Designing a nanobody against a Fodinicola DUF6958 protein

The target is a DUF6958 family protein from Fodinicola, possibly a single domain of it. Its site combines helical residues, including W76, T79, L80, R82 and L83, with the strand residue R93 and loops around H18, K23 to P26 and Y69 to S73.

Target sequence: MRHPAEPEDLDGAVQCLHPDPAKSAPMLDRRLYDLTRAAILDAVPTNGSGLLTASLRTEVARRVPAQAYATVSVGWCTTLVRLDLQARGLLLRVPTEGMPRLLRRPRPRR

Starting nanobody: QVQLQESGGGLVQAGGSLRLSCAASGSTFSIDSMGWYRQAPGKQREFVAISGTRKTNIAGSVKGRFTISRDNAKNTVYLQMNSLEPEDTAVYYCNVATDDDVYWGQGTQVTVSA

Every structure and outcome here comes from computation, with nothing measured. Numbering runs sequentially along each chain, without an antibody scheme. Substitutions are always in the binder, and the residues they contact are the target's. Each round modifies the best design so far, the parent sequence, and is compared with it.

Round 1 makes A97R/D99S in CDR3, where A97 rests on target W76 and the backbone of D99 hydrogen-bonds to R82. Does this make the binder stick better?

Result: No, predicted binding is far worse, and the pair is dropped. No reliable pose emerges. Arginine may be too large beside W76, but the two substitutions cannot be separated.

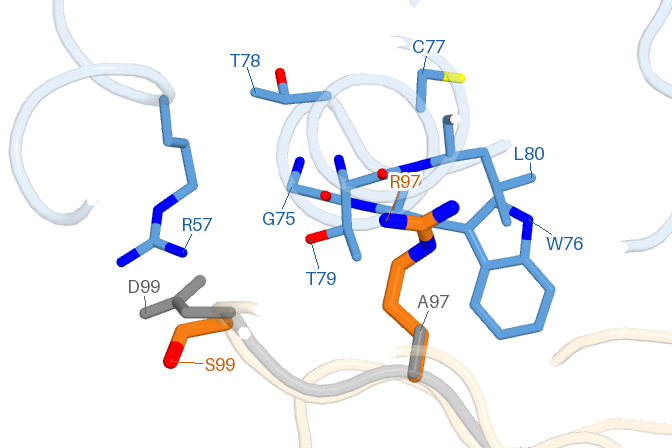
A97R/D99S laid onto the earlier pose near target W76, T79 and L80, with old side chains gray, new ones orange and target residues blue. Each close-up shows one of several predicted models, with close polar atoms joined by dashes; the text counts only contacts that most of the models share.

Round 2 makes S33T/T56S/N95Y/A97L. Binder S33, N95 and A97 all lie against target W76, S33 also hydrogen-bonds to S73, and T56 grazes T71. A help, a hindrance, or neither?

Result: A large predicted hindrance, so the parent sequence stays. The binder cannot be placed with confidence. Enlarging several side chains around one tryptophan may crowd it.

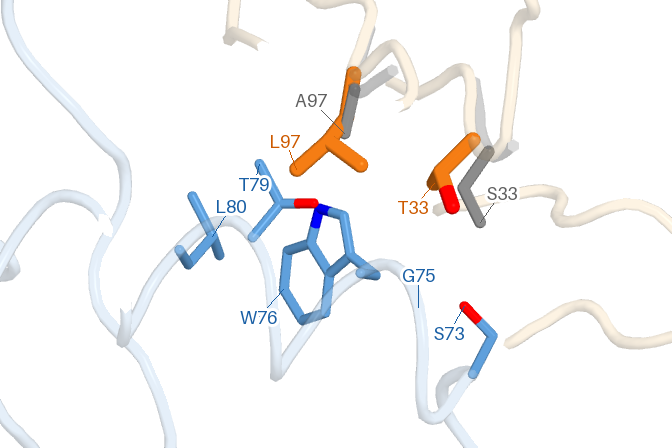
S33T and A97L near target S73, W76 and L80.

Round 3 makes V102F in CDR3, where valine sits against target A25, L80 and L83. Does this leave binding unchanged?

Result: No, predicted binding goes up, and V102F enters the parent sequence. The ring keeps those partners and reaches H18, K23, S24 and P26, while its backbone hydrogen-bonds to K23. Binder S33 loses its bond to S73. Phenylalanine probably fills a space between loop and helix that valine only partly occupies.

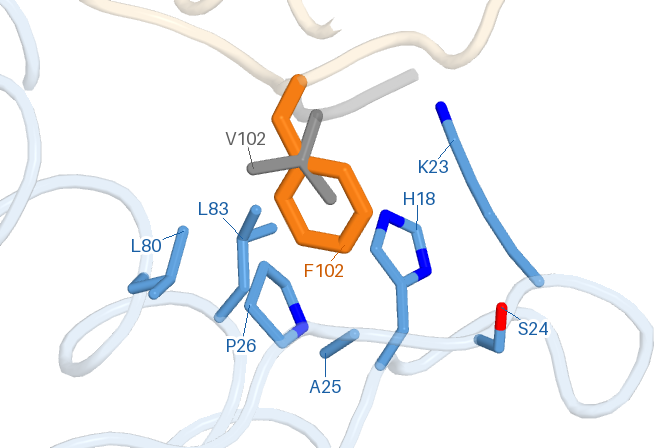
V102F among target H18, K23 to P26, L80 and L83.

Round 4 makes D32Y in CDR1. In this parent sequence, D32 forms a salt bridge with target R57, touches G75, and hydrogen-bonds to S73 and the W76 backbone. Does tyrosine strengthen or weaken the complex?

Result: It greatly weakens the modelled complex and is discarded. Y32 merely leans on target R57, and binder Y37 loses contact with P26. In this setting, the ring apparently cannot make up for the carboxylate's polar bonds.

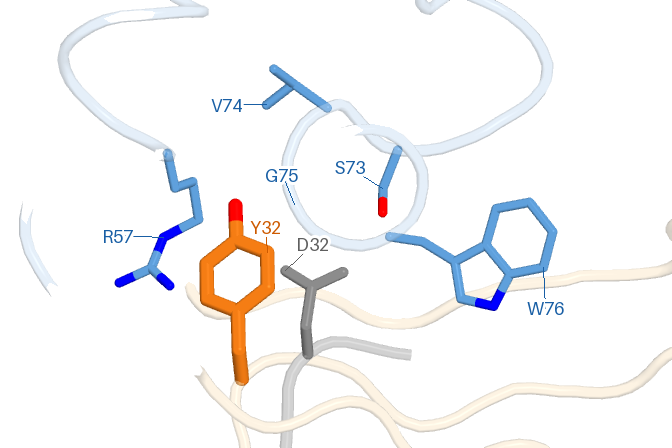
D32Y beside target R57, S73, G75 and W76.

Round 5 makes A97V/T98D/D99E/D100E in CDR3. A97 touches target W76, and the backbones of the others hydrogen-bond to T79 or R82. D99 also pairs with target R57, and D100 with R93. True or false: this costs some binding.

Result: False; it gains predicted binding, and the whole set is carried forward. V97 reaches T79 and L80 as well as W76. The backbone bonds and R93 salt bridge survive, though the R57 bridge goes. Fuller packing by valine is a plausible reason, but it is not tested alone.

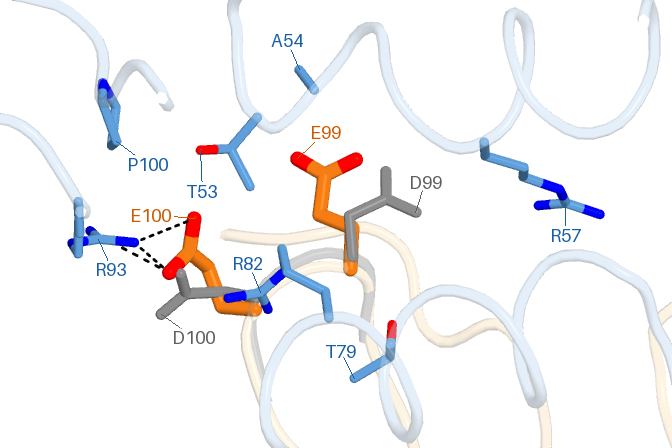
D99E/D100E near target R57, T79, R82 and R93.

Round 6 makes I50L in CDR2, where isoleucine lies on target W76. Before it goes on an order sheet, does it hurt binding?

Result: No, the prediction is essentially neutral, and I50 stays. Leucine also meets W76, although binder N57 loses a hydrogen bond to the T71 backbone. Either hydrophobic isomer seems to serve.

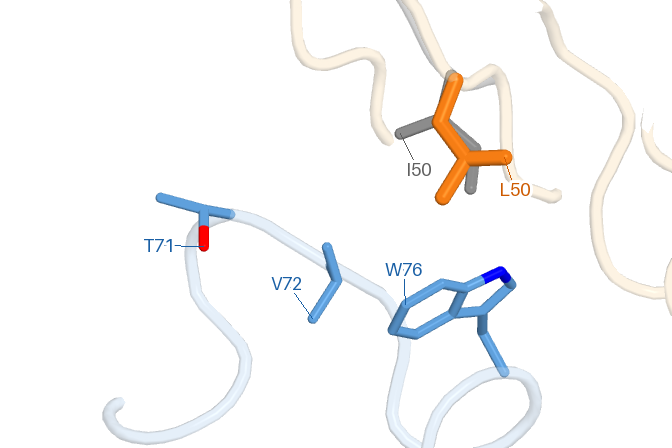
I50L beside target T71, V72 and W76.

Round 7 makes T53G/I58Y in CDR2, where neither original residue has a lasting contact with the target. Does the binder stick better?

Result: Yes, predicted binding improves, and both join the parent sequence. G53 only brushes S73, and Y58 makes no stable contact. Elsewhere, binder K55 gains packing on A70 and V72, while N57 loses its T71 hydrogen bond and V97 its L80 contact. The benefit may be indirect, through a resettled CDR2, and neither substitution can claim it alone.

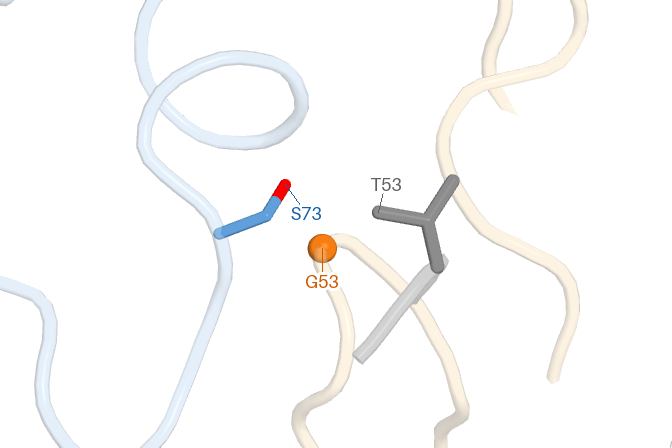
T53G near target S73, with the old binder laid onto the new pose.

Round 8 makes D32Q/S33A/N95I/Y103F. D32 hydrogen-bonds to target S73 and W76, and S33 rests on W76. N95 skims P26 and W76, and Y103 skims K23. What is the verdict: help, hindrance, or neither?

Result: A hindrance in the prediction, and the set is dropped. I95 now packs against P26, and A33 and F103 behave like their predecessors, but Q32 retains only a contact with G75. The missing hydrogen bonds may contribute.

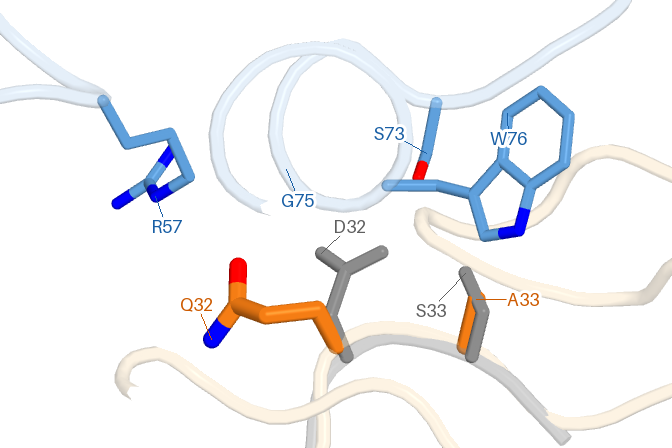
D32Q/S33A near target R57, S73, G75 and W76.

Round 9 makes D32L/D98N/E99N/E100S. D32 bonds to target S73 and W76, the CDR3 residues hold T79 and R82 through their backbones, and E100 pairs with R93. Is binding unchanged?

Result: No, computed binding goes down, and the parent sequence stands. The CDR3 backbone bonds persist, but the R93 salt bridge and the hydrogen bonds at position 32 vanish, as does binder K55's bond to the Y69 backbone. Stripping acids probably suits this arginine-bearing surface poorly.

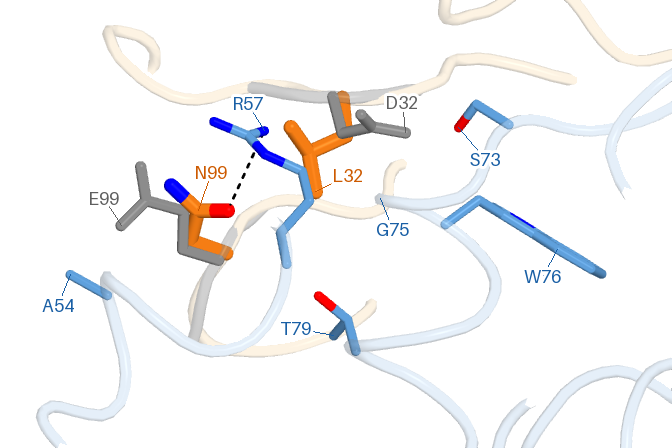
D32L and E99N near target R57, S73, W76 and T79.

Round 10 makes S33W/G53F/E99V/D101N. S33 touches target W76, G53 grazes S73, and E99's backbone bonds to R82. D101 hydrogen-bonds to H18 and forms a salt bridge with K23. Stronger complex or weaker?

Result: Far weaker by prediction, with no dependable pose, so none is kept. Large rings replacing small residues could clash, and asparagine lacks the charge to pair with K23.

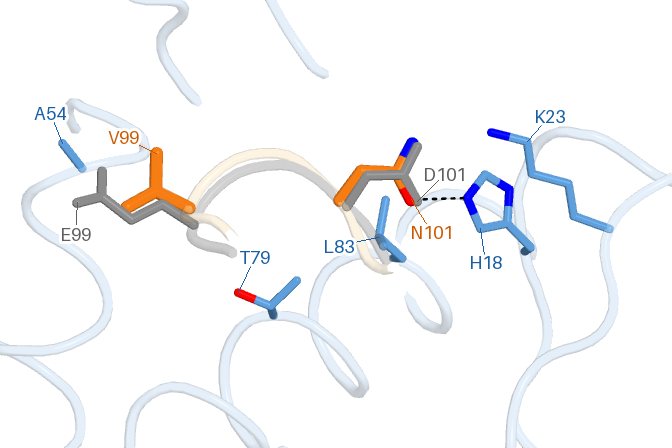
E99V/D101N near target H18, K23, T79 and L83.

Round 11 makes N57H/N95L/E100W/F102D. Binder N57 touches target T71, N95 skims P26 and W76, E100 pairs with R93, and F102 nestles between the K23 loop and L80 and L83. True or false: binding suffers.

Result: True, much predicted binding is lost, and the set is discarded. The pose is too uncertain to read. Putting a charge against the leucines is a likely penalty, though the other substitutions may share the blame.

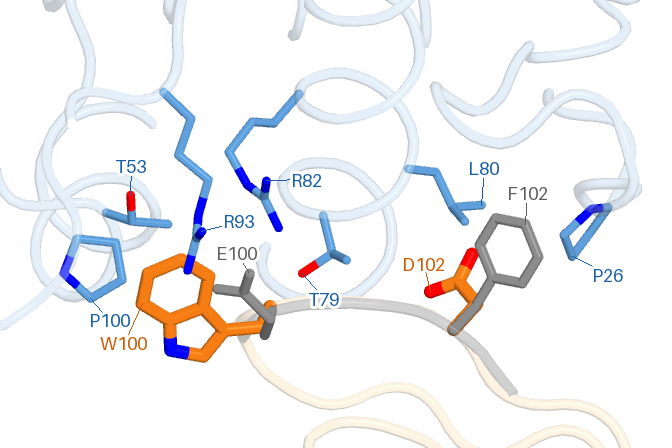
E100W/F102D laid onto the earlier pose near target P26, L80, R82 and R93.

Round 12 makes D98N/D101I. D98's backbone bonds to target T79, and D101 engages H18 and K23. Would ordering this pair mean giving up binding?

Result: Yes, predicted binding suffers badly, no trustworthy pose remains, and the parent sequence stays. Since N98 kept its backbone bond in round 9, suspicion falls on isoleucine, whose side chain offers neither a hydrogen bond nor a charge.

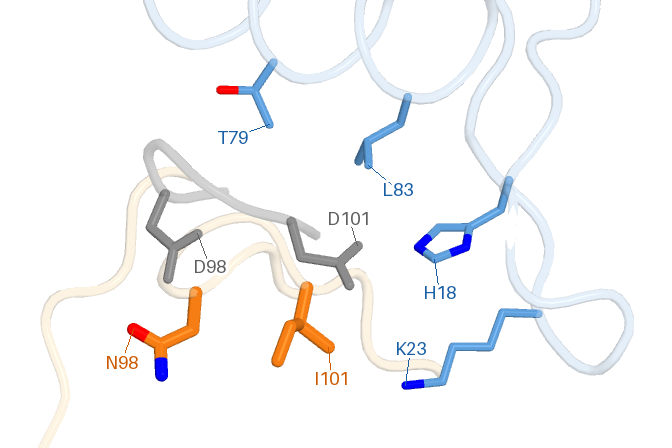
D98N/D101I near target H18, K23, T79 and L83.

Round 13 makes E100D, shortening the acid that pairs with target R93 and bonds through its backbone to R82. Does the binder hold on better?

Result: No, predicted binding stays roughly where it was, and E100 remains. Aspartate keeps both interactions, though binder K55 loses its Y69 bond. Length seems to matter little, so D100E probably did not drive the gain in round 5.

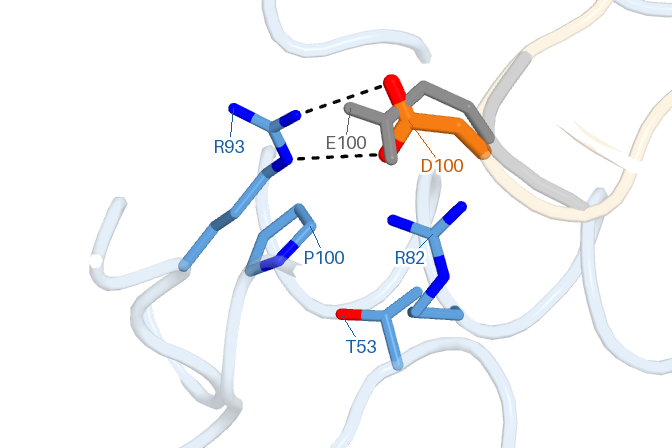
E100D beside target R82 and R93.

Round 14 makes G53N/V97P. G53 brushes target S73, and V97 lies against W76 and T79. Help, hindrance, or neither?

Result: A severe predicted hindrance, and both are dropped. With no convincing pose, contacts cannot explain it. Removing glycine and adding proline both restrict the backbone, so either could distort a loop.

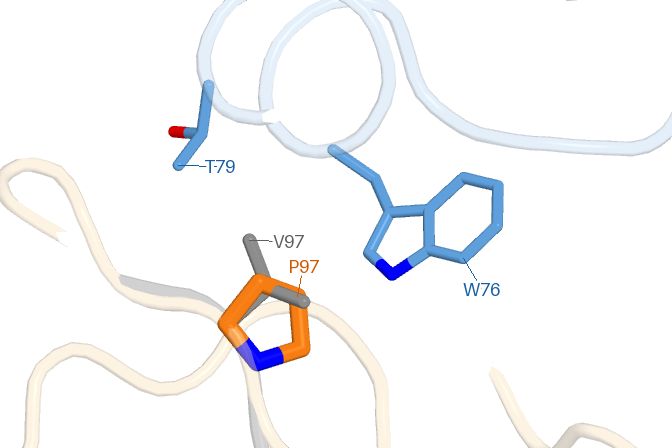
V97P beside target W76 and T79.

Round 15 makes D32Y/N57S. D32 hydrogen-bonds to target S73 and W76, with no R57 salt bridge in this parent sequence, and binder N57 touches T71. Does binding stay the same?

Result: Yes, it is about unchanged in the prediction, and the pair is not adopted. Y32 gives up the hydrogen bonds but packs against target R57 and G75, and S57 still meets T71. Binder E99 gains a backbone bond to T79, while K55 loses its Y69 bond. Why tyrosine costs so much less than in round 4 is uncertain: there is no salt bridge to lose, but the background and accompanying substitution also differ.

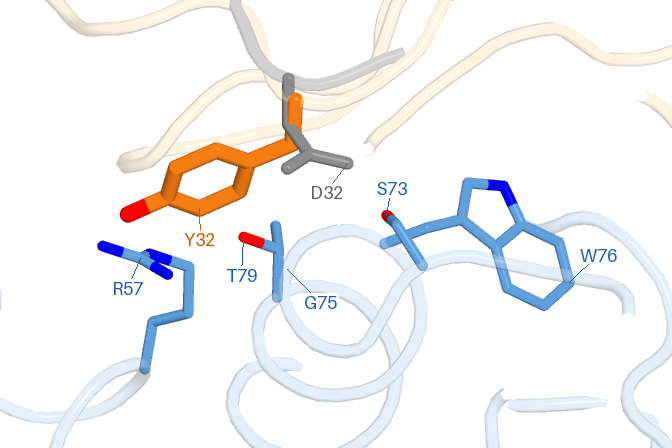
D32Y near target R57, S73, G75 and W76.

Round 16 makes D32R/S33Y/E100Y/Y103D. D32 bonds to target S73 and W76, S33 touches W76, E100 pairs with R93, and Y103 grazes K23. Does this strengthen or weaken the complex?

Result: It sharply weakens the modelled complex and is dropped. Y33 spreads over S73, G75 and W76, Y100 meets target T53 and P100, and D103 pairs with K23. However, R32 brings positive charge close to target R57, the R93 bridge disappears, and binder K55 and D101 lose packing. Repulsion and these losses probably outweigh the new contacts.

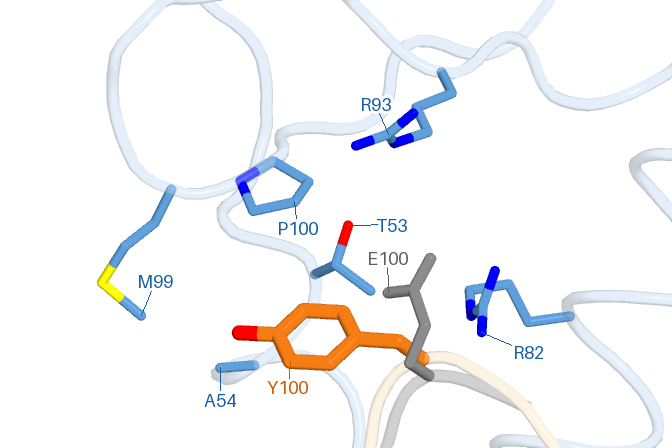
E100Y near target T53, R82, R93 and P100.

The best design is the parent sequence from round 7, carrying T53G/I58Y/A97V/T98D/D99E/D100E/V102F. It is predicted to bind far better than the start, with a confidently modelled interface.

Final sequence: QVQLQESGGGLVQAGGSLRLSCAASGSTFSIDSMGWYRQAPGKQREFVAISGGRKTNYAGSVKGRFTISRDNAKNTVYLQMNSLEPEDTAVYYCNVVDEEDFYWGQGTQVTVSA

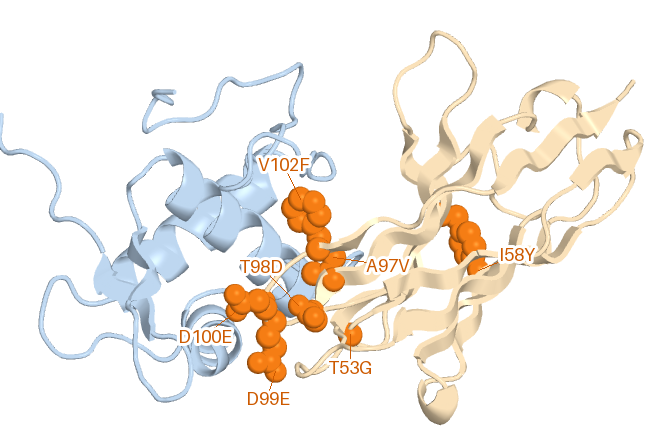
The final complex, with the target pale blue, the binder pale orange and the side chains that differ from the start as orange spheres.

What does this target want from a binder? The predictions favor phenylalanine at binder position 102, between the K23 loop and the helical leucines, the only gain traced to a single substitution. They favor modest side chains around target W76: serine at 33, isoleucine or leucine at 50, and valine at 97. The backbone of binder positions 98 to 100 holds T79 and R82, with either acid at 100 facing R93 and aspartate at 101 facing H18 and K23. Aspartate at 32 supplies hydrogen bonds, though tyrosine is tolerated in one setting. Binder K55 and N57 cover the Y69 to V72 loop, while framework Y37 and W104 rest on P26.

The predictions disfavor sets that remove the acid at binder position 100 or 101, put positive charge near target R57, replace F102 with an acid, or bring bulky residues or proline against W76. These warnings come from combined substitutions, so the blame on any one position remains an inference.